Antibody replacements against ribosomal protein uL29

An arginine, flanked along its helix by acidic residues, marks the binding site on bacterial large ribosomal subunit protein uL29. The binder is an antibody Fv. Every structure and binding effect described here is computed, and nothing has been measured.

Target sequence: MKNSEILNLTTEEIVDQIAEERTTLSKLKFAHAVSAIENPNRIKYARKAIARLQTELSNRKSADASTEGETATEAQ

Starting design: VH: QVQLVQSGAEVKKPGASVKVSCKASGYTFTIYSIHWVRQAPGQGLEWMGYIIPSTGFTKYAQNFQDRVTMTRDTSISTAYMELSRLRSDDTAVYYCARHINIRRRNEFFAYWGQGTTVTVSS VL: DIVMSQSPSSLSASVGDRVTITCKSSQSLLDSYGRYYILAWYQQKPGKSPKLLIYWASNRESGVPDRFSGSGSGTDFTLTISSLQPEDFATYYCQQAVSGYTFGQGTKLEIK

Predicted complex (target, then binder):
């Protein structure tokens, strides 16, 4: 998922995506633990996806803590 | 010039399925979620769920979880909502909607399709 | 789930009147950072799609006349039309987006 796609999700949608990716990661880790899997890059991609989503949540937390005026943003 | 243009009215019998389309234009389709909201005659608005076009991820309202399927075709910038096992109380206008980004707060629907009337009658 | 209740269900008023519609939520609509009430108001005319009027409880969307104003905090919110016009005949909905997306049942405004 590209950063531009993450930036335009609602905060609730980002939370939903993190939950989905964590479920995927858990399934991949279990499959890896019980058998040699041929593509450990899937675990790496899932971890990176979660990290990008969590970074955007953290950025929004910082932006909300900045209490100055609001600006409406239109879709490109 | 954001536009959401929906497919035409449908008449269905109980037990059938309906698939409503929503073609987006005036923005990059993959960077915003598409939400679906319905309105029974003389009734209020009921949120049904959303799809993230880039991944195909969906989340459905609990009332629709086992009957609704939301899909998309990114090559033609189109989202779809399919409701199965139709009942007479599924008679409604079905809207697609997109939110607006206000300082990374994207909670509100500024853009709506024109609506698709679905009539379920025996 | 957050329940949204609007009052009144319907209302008749004359052109030029000041009209007030209320919306109550079952829990606070303050966001997790304590800054914004995640509450919107929509106008829907017969046969038309809803139109966003107010976001964050009190901010007017672009192109919305200044006779429309929103106020409130916590669980209690108000939409006010300061001088009712003939084109304001519509149904009005509040909507929360703190947890899921829940609309009030609507308030039908009839102009006499």
């Amino acid at each position: 998922m590209k950063n531009s796609e993450i930036l335009n999700l609602t905060t609730e949608e980002i939370v939903d995506q993190i939950a989905e990716e964590r479920t995927t990661l858990s399934k991949l880790k279990f499959a890896h633990a019980v058998s040699a899997i041929e593509n450990p890059n899937r675990i790496k991609y899932a971890r990176k996806a979660i990290a990008r989503l969590q970074t955007e949540l953290s950025n929004r937390k910082s932006a909300d803590a900045s209490t100055e005026g609001e600006t409406a943003t239109e879709a490109q | 010039q954001v536009q959401l243009v929906q497919s035409g009215a449908e008449v269905k019998k109980p037990g059938a399925s309906v698939k409503v389309s929503c073609k987006a234009s005036g923005y990059t389709f993959t960077i915003y979620s598409i939400h679906w909201v319905r309105q029974a005659p003389g009734q209020g608005l009921e949120w049904m769920g959303y799809i993230i076009p880039s991944t195909g991820f969906t989340k459905y309202a609990q009332n629709f979880q086992d009957r609704v399927t939301m899909t998309r075709d990114t090559s033609i910038s189109t989202a779809y909502m399919e409701l199965s096992r139709l009942r007479s109380d599924d008679t409604a206008v079905y809207y697609c909607a997109r939110h607006i980004n206000i300082r990374r707060r994207n909670e509100f629907f500024a853009y709506w399709g024109q609506g698709t009337t679905v009539t379920v009658s025996s | 789930d957050i329940v949204m209740s609007q009052s009144p269900s319907s209302l008749s008023a004359s052109v030029g009147d000041r009209v007030t519609i209320t919306c109550k939520s079952s829990q606070s609509l303050l966001d997790s950072y304590g800054r914004y009430y995640i509450l919107a108001w929509y106008q829907q005319k017969p046969g038309k799609s809803p139109k966003l009027l107010i976001y964050w409880a009190s901010n007017r969307e672009s192109g919305v006349p200044d006779r429309f104003s929103g106020s409130g905090s916590g669980t209690d919110f108000t939409l006010t039309i300061s001088s009712l016009q003939p084109e304001d005949f519509a149904t009005y909905y509040c909507q929360q987006a703190v947890s899921g997306y829940t609309f009030g049942q609507g308030t039908k405004l009839e102009i006499k």

Binder residues carry H: or L: for the heavy or light chain, and target residues have no prefix. Numbering runs sequentially along each chain. Each step makes replacements in the parent, the best design so far.

At the start, that arginine, R60, lies against H:R104 of CDR-H3, which also pairs with E56. On a neighbouring acidic helix, E13 takes hydrogen bonds from H:S33 and H:H35, while CDR-H2 covers D16, Q17 and E20. CDR-L1 meets K61 and D64.

Step 1 combines H:F57N, H:I102T, L:R35L and L:Y55I, and the variant is predicted to bind less tightly than the parent. In the parent, H:F57 covers D16, Q17 and E20, H:I102 touches A72, and L:R35 hydrogen-bonds to the backbone of T67 and E68. Framework residue L:Y55 has no stable contact. The variant cannot be placed reliably, so the lost ring and hydrogen bonds are only suspects.

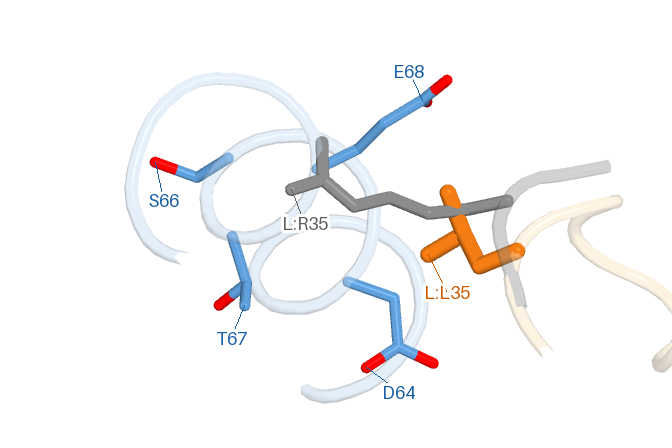
L:R35L beside D64, T67 and E68, with the old side chain gray, the new one orange and target residues blue. In every panel, a dashed line is a polar contact in that particular model; the description keeps to bonds found in a majority of the models.

For step 2, with H:R98H, H:R105I and L:Y33F, computed binding is about unaltered. Position H:98 stays off the target, and H:105 trades a salt bridge with D64 for a graze of T11. Without its hydroxyl, the L:33 ring leaves D64 for T11 and R60 while keeping K61. Gains and losses may cancel, and the parent stays.

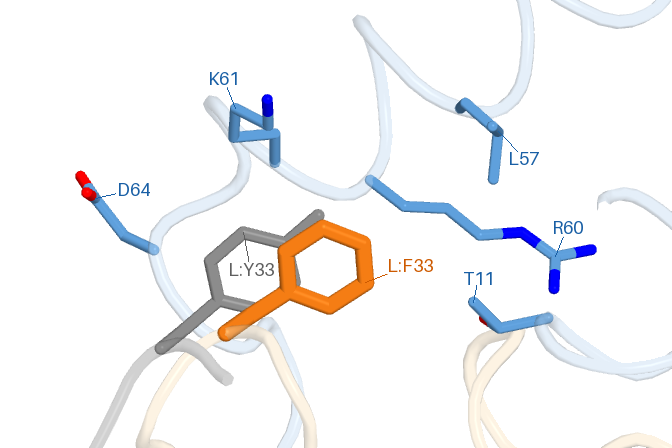
L:Y33F with T11, R60, K61 and D64.

In step 3, model output for H:S33L, H:R103W and L:Y33K is greatly impaired binding. Leucine cannot supply the serine's hydrogen bond to E13, lysine removes the ring against K61 and D64, and tryptophan replaces an arginine resting on E70. No dependable pose emerges to separate these effects.

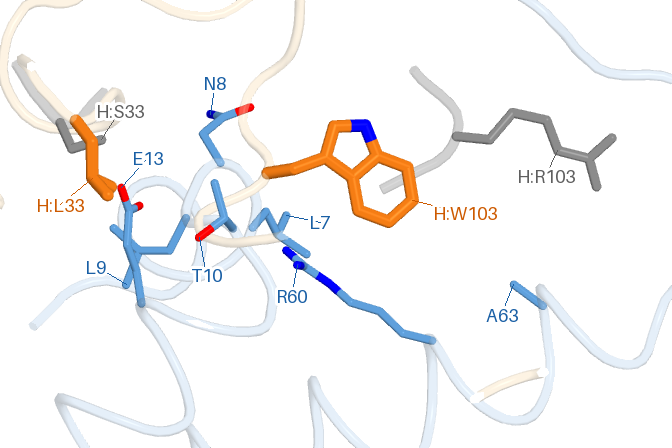
H:R103W and H:S33L laid onto the parent's pose, with L7, E13 and R60.

Step 4, comprising H:I52S, H:R104H and L:G100R, is predicted to be roughly neutral for binding. Serine gives up most of the isoleucine's packing on L9 and Q17. Histidine keeps R60 and reaches L7 but loses E56. In CDR-L3, L:R100 forms salt bridges with E12 and D16 just as H:K59 loses them, so the acids seem merely to change partners. None of this is carried forward.

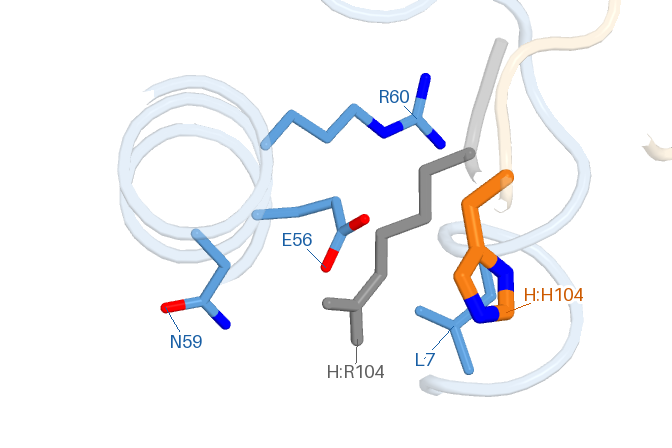
H:R104H with L7, E56 and R60.

Step 5 takes L:Y33W alone, and the model suggests it may well bind more tightly than the parent. The tyrosine lies on K61 and D64, whereas tryptophan spans T11, R60 and K61. Phenylalanine reaches the same residues in step 2 without a net gain, though alongside other replacements. The broader indole probably covers the threonine methyl and the long basic side chains better. H:R103 loses its contact with E70, but the variant becomes the parent.

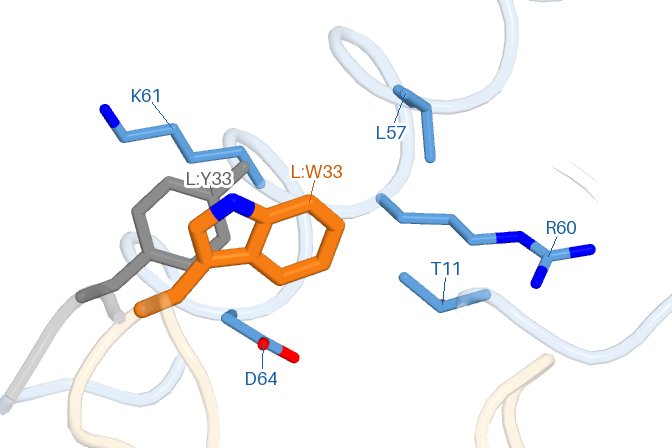
L:Y33W with T11, R60, K61 and D64.

Step 6 is L:W33R, for which weaker binding is computed. Arginine hydrogen-bonds to the K61 backbone and lies along K61 and D64, but leaves T11 and R60. Aromatic coverage appears to be worth more here than the new polar contact, and tryptophan stays.

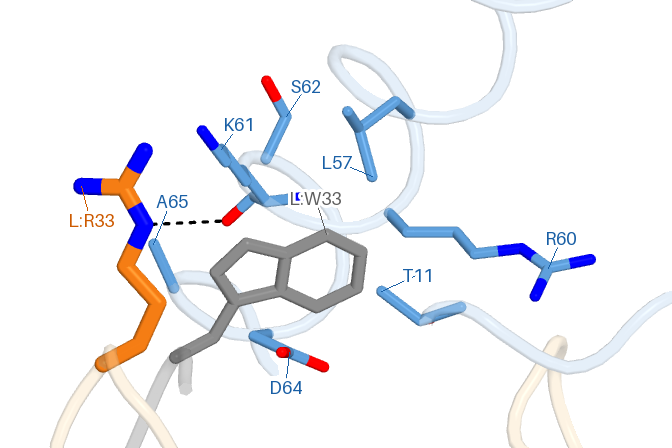
L:W33R with T11, R60, K61 and D64.

Model output for H:N101D, step 7, is essentially unaltered binding. This CDR-H3 position loses its hydrogen bond to N8, and nearby H:R104 lets go of R60 and bonds to T67. The asparagine's bond looks dispensable, but the parent is retained.

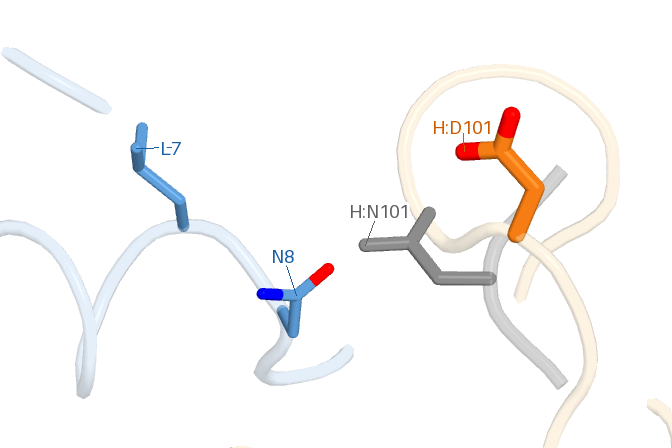
H:N101D beside L7 and N8.

In step 8, the H:E107P replacement is expected to be about neutral for binding. Proline rests on T10 as glutamate does, and H:R105 gains contact with R60. The T10 contact apparently needs no charge. The proline is not kept.

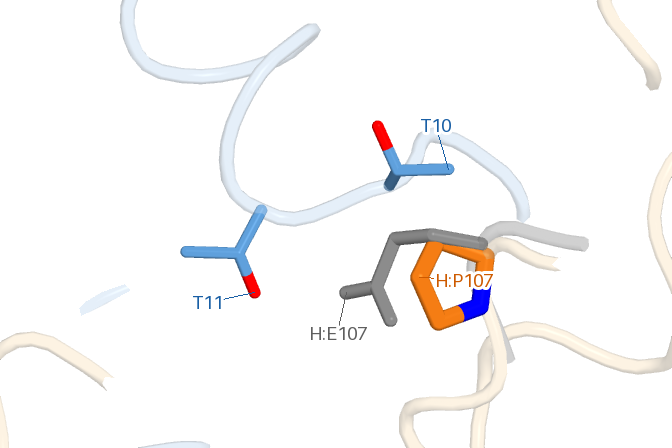
H:E107P beside T10 and T11.

Step 9 brings H:Y50V, H:F57H, L:Y36H and L:Y37L, and is predicted to bind far less tightly than the parent. Valine hardly reaches E13 and cannot replace the tyrosine's hydrogen bond to D16. Histidine at H:57 bonds to E20 but uncovers D16 and Q17. The light-chain tyrosines give up only glancing contacts with D64 and A75, so the CDR-H2 losses are the likelier cause, though neither is isolated.

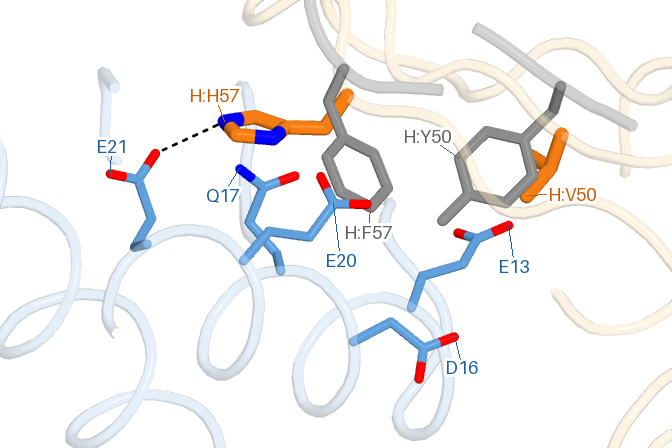
H:F57H and H:Y50V with E13, D16, Q17 and E20.

For H:S54F, H:R104Q, L:Y36D and L:S99R in step 10, computed binding is weaker. Glutamine abandons the E56 salt bridge and the hold on R60, the pose moves, and H:T55 leaves M1. Little compensates: H:F54 sits on E5 as serine does, L:R99 still only brushes E12, and L:D36 loses a faint contact with D64.

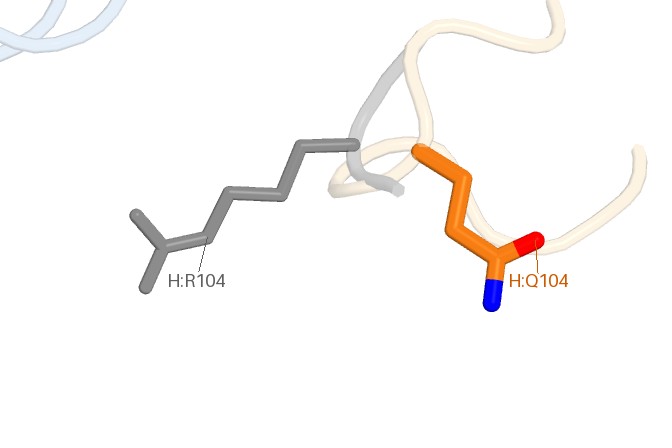
H:R104Q, with the parent laid onto the variant's pose and no target residue near enough to draw.

Step 11 makes H:I100K, H:I102G and H:R104L, and model output is improved binding. H:K100 stays off the target, H:G102 grazes L7, and H:L104 lies on R60 and E68. As the pose shifts, H:R103 takes over the E56 salt bridge and the backbone hydrogen bond to R60, and also meets L7. No such handover appears in step 10. H:N101 loses N8, while L:D31 escapes the like charge of D64. Glycine's flexibility may permit the rearrangement, but the credit belongs to the set, which enters the parent.

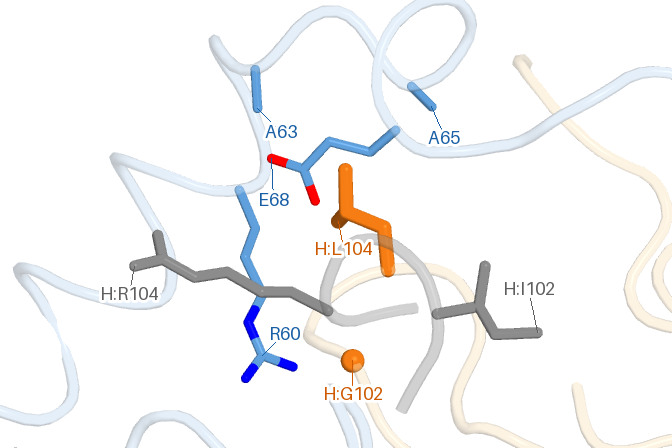
H:R104L and H:I102G with R60, A63 and E68, the earlier binder laid onto the variant's pose.

In step 12, H:L104P, H:N106Q, L:W33Y and L:R35G are together predicted to hurt binding badly. Proline leaves R60 and E68, glutamine exchanges packing on T10 for scattered light touches, and glycine removes the hydrogen bonds that L:R35 now makes to the backbone of R60 and A63. Tyrosine meets T11, V15, L57 and K61 but not R60. In the altered pose H:R103 also loses its bond to R60, so the release of that residue is a plausible common thread.

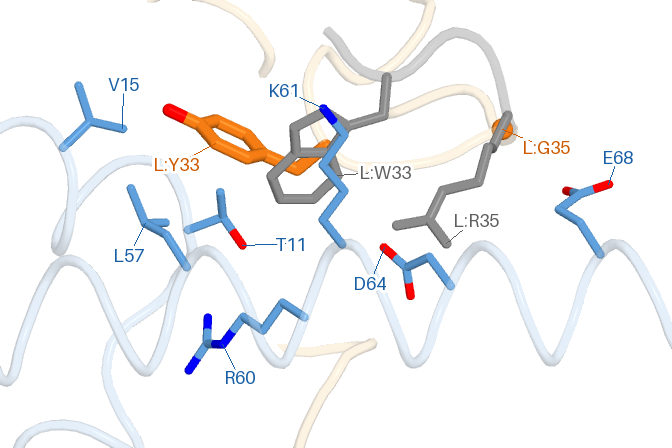
L:W33Y and L:R35G with T11, L57, R60 and K61.

The step 13 variant, with H:S33N, L:R35Y, L:A97S and L:S99H, is expected to bind much less tightly than the parent. It alters the serine bonded to E13 and the arginine bonded to the R60 and A63 backbone, while the CDR-L3 positions only skim E12 beforehand. Asparagine may fit poorly beside E13, but without a trustworthy pose that remains conjecture.

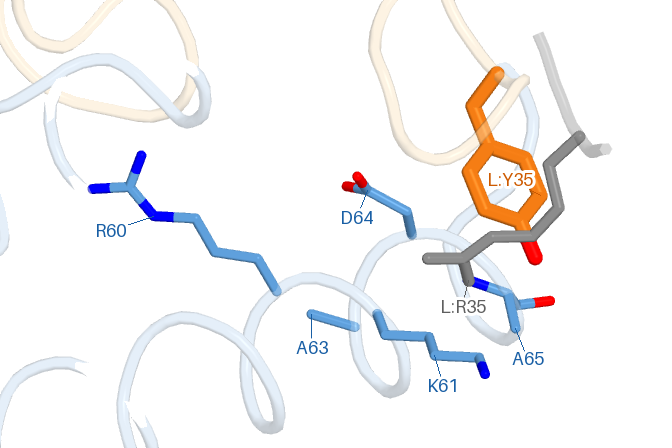
L:R35Y with R60, A63 and D64.

Step 14 is H:H99R alone, and computed binding is far weaker. Like histidine, arginine at this CDR-H3 position touches T10 and bonds to the N8 backbone. The pose moves, however: H:H35 loses E13, H:Y32 its packing on N8, and H:R103 its contact with L7, while L:Y101 gains E12. The longer side chain may disturb its neighbours.

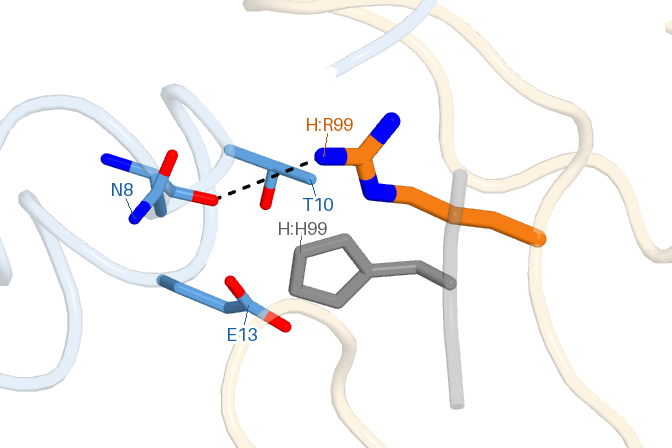
H:H99R with N8, T10 and E13.

For step 15, with H:H99D, H:L104R and H:R105G, the model gives severely impaired binding. Aspartate replaces the histidine on N8 and T10, possibly bringing negative charge too near E13. Arginine replaces the leucine on R60 and E68, and H:R105 has no stable contact to lose. The variant finds no reliable placement, leaving the cause unresolved.

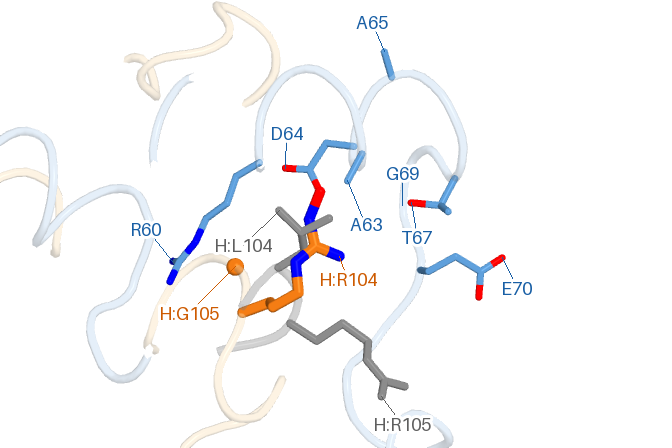
H:L104R and H:R105G with R60, A63 and D64.

Step 16 joins H:I31D, H:Y32F, H:N101D and L:W56H, a combination predicted to help binding. In CDR-H1, aspartate turns the isoleucine's marginal contacts into a hydrogen bond with S4, despite the like charge of nearby E5. Phenylalanine keeps the packing on N8 without the hydrogen bond. H:S54 now bonds to E5, and M1 passes from H:T55 to H:I52. Neither H:101 nor L:56 holds the target before or after. A better fit to the target's N-terminus is a reasonable inference, and all four replacements are carried forward.

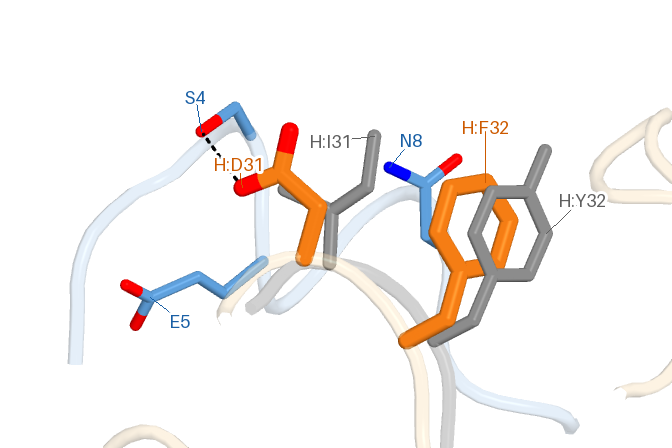
H:I31D and H:Y32F with S4, E5 and N8.

Step 17 repeats H:H99R on this new parent, and taken alone it is predicted to bind far less tightly. Arginine keeps T10 and adds a hydrogen bond to the N8 backbone and a salt bridge with E13. Elsewhere, H:D31 gains N8 and H:E107 gains T10, while H:I52 leaves L9. These contacts do not explain so large a loss. Histidine stays.

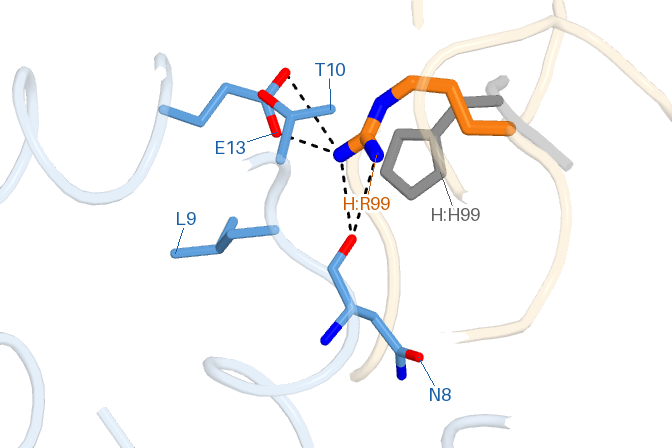
H:H99R with N8, L9, T10 and E13.

The best design overall is that of step 16, carrying H:I31D, H:Y32F, H:I100K, H:N101D, H:I102G, H:R104L, L:Y33W and L:W56H. Its predicted binding is far better than the starting design's, and its interface is modelled with moderate confidence.

Final design: VH: QVQLVQSGAEVKKPGASVKVSCKASGYTFTDFSIHWVRQAPGQGLEWMGYIIPSTGFTKYAQNFQDRVTMTRDTSISTAYMELSRLRSDDTAVYYCARHKDGRLRNEFFAYWGQGTTVTVSS VL: DIVMSQSPSSLSASVGDRVTITCKSSQSLLDSWGRYYILAWYQQKPGKSPKLLIYHASNRESGVPDRFSGSGSGTDFTLTISSLQPEDFATYYCQQAVSGYTFGQGTKLEIK

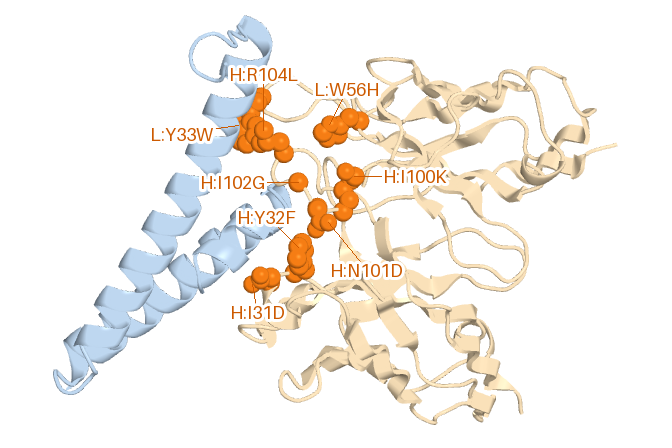
The whole final complex, with the target pale blue, the binder pale orange and side chains that differ from the start as orange spheres.

Around R60, the predictions favor a broad aromatic at L:33, where tryptophan covers T11, L57, R60 and K61 and gives the only gain traced to a single replacement. They also favor a CDR-H3 arginine that pairs with E56 and holds R60 through a backbone hydrogen bond, best seen as H:R103 between glycine and leucine. On the acidic helix, the preferred designs keep the hydrogen-bond donors H:S33 and H:H35 at E13, the rings of H:Y50 and H:F57 across E13 to E20, and H:K59 at D16. Toward the N-terminus, they have histidine at H:99 and asparagine at H:106 on T10, a ring at H:32 on N8 and, less certainly, a polar partner for S4 at H:31.

The clearest things to avoid are arginine at H:99 or L:33, each predicted to weaken binding on its own. Combinations that replace H:S33, L:R35 or the CDR-H2 aromatics also fare poorly, although the blame is shared. Acidic as this site is, the predictions favor preserving its packing and fitted hydrogen bonds over simply adding positive charge.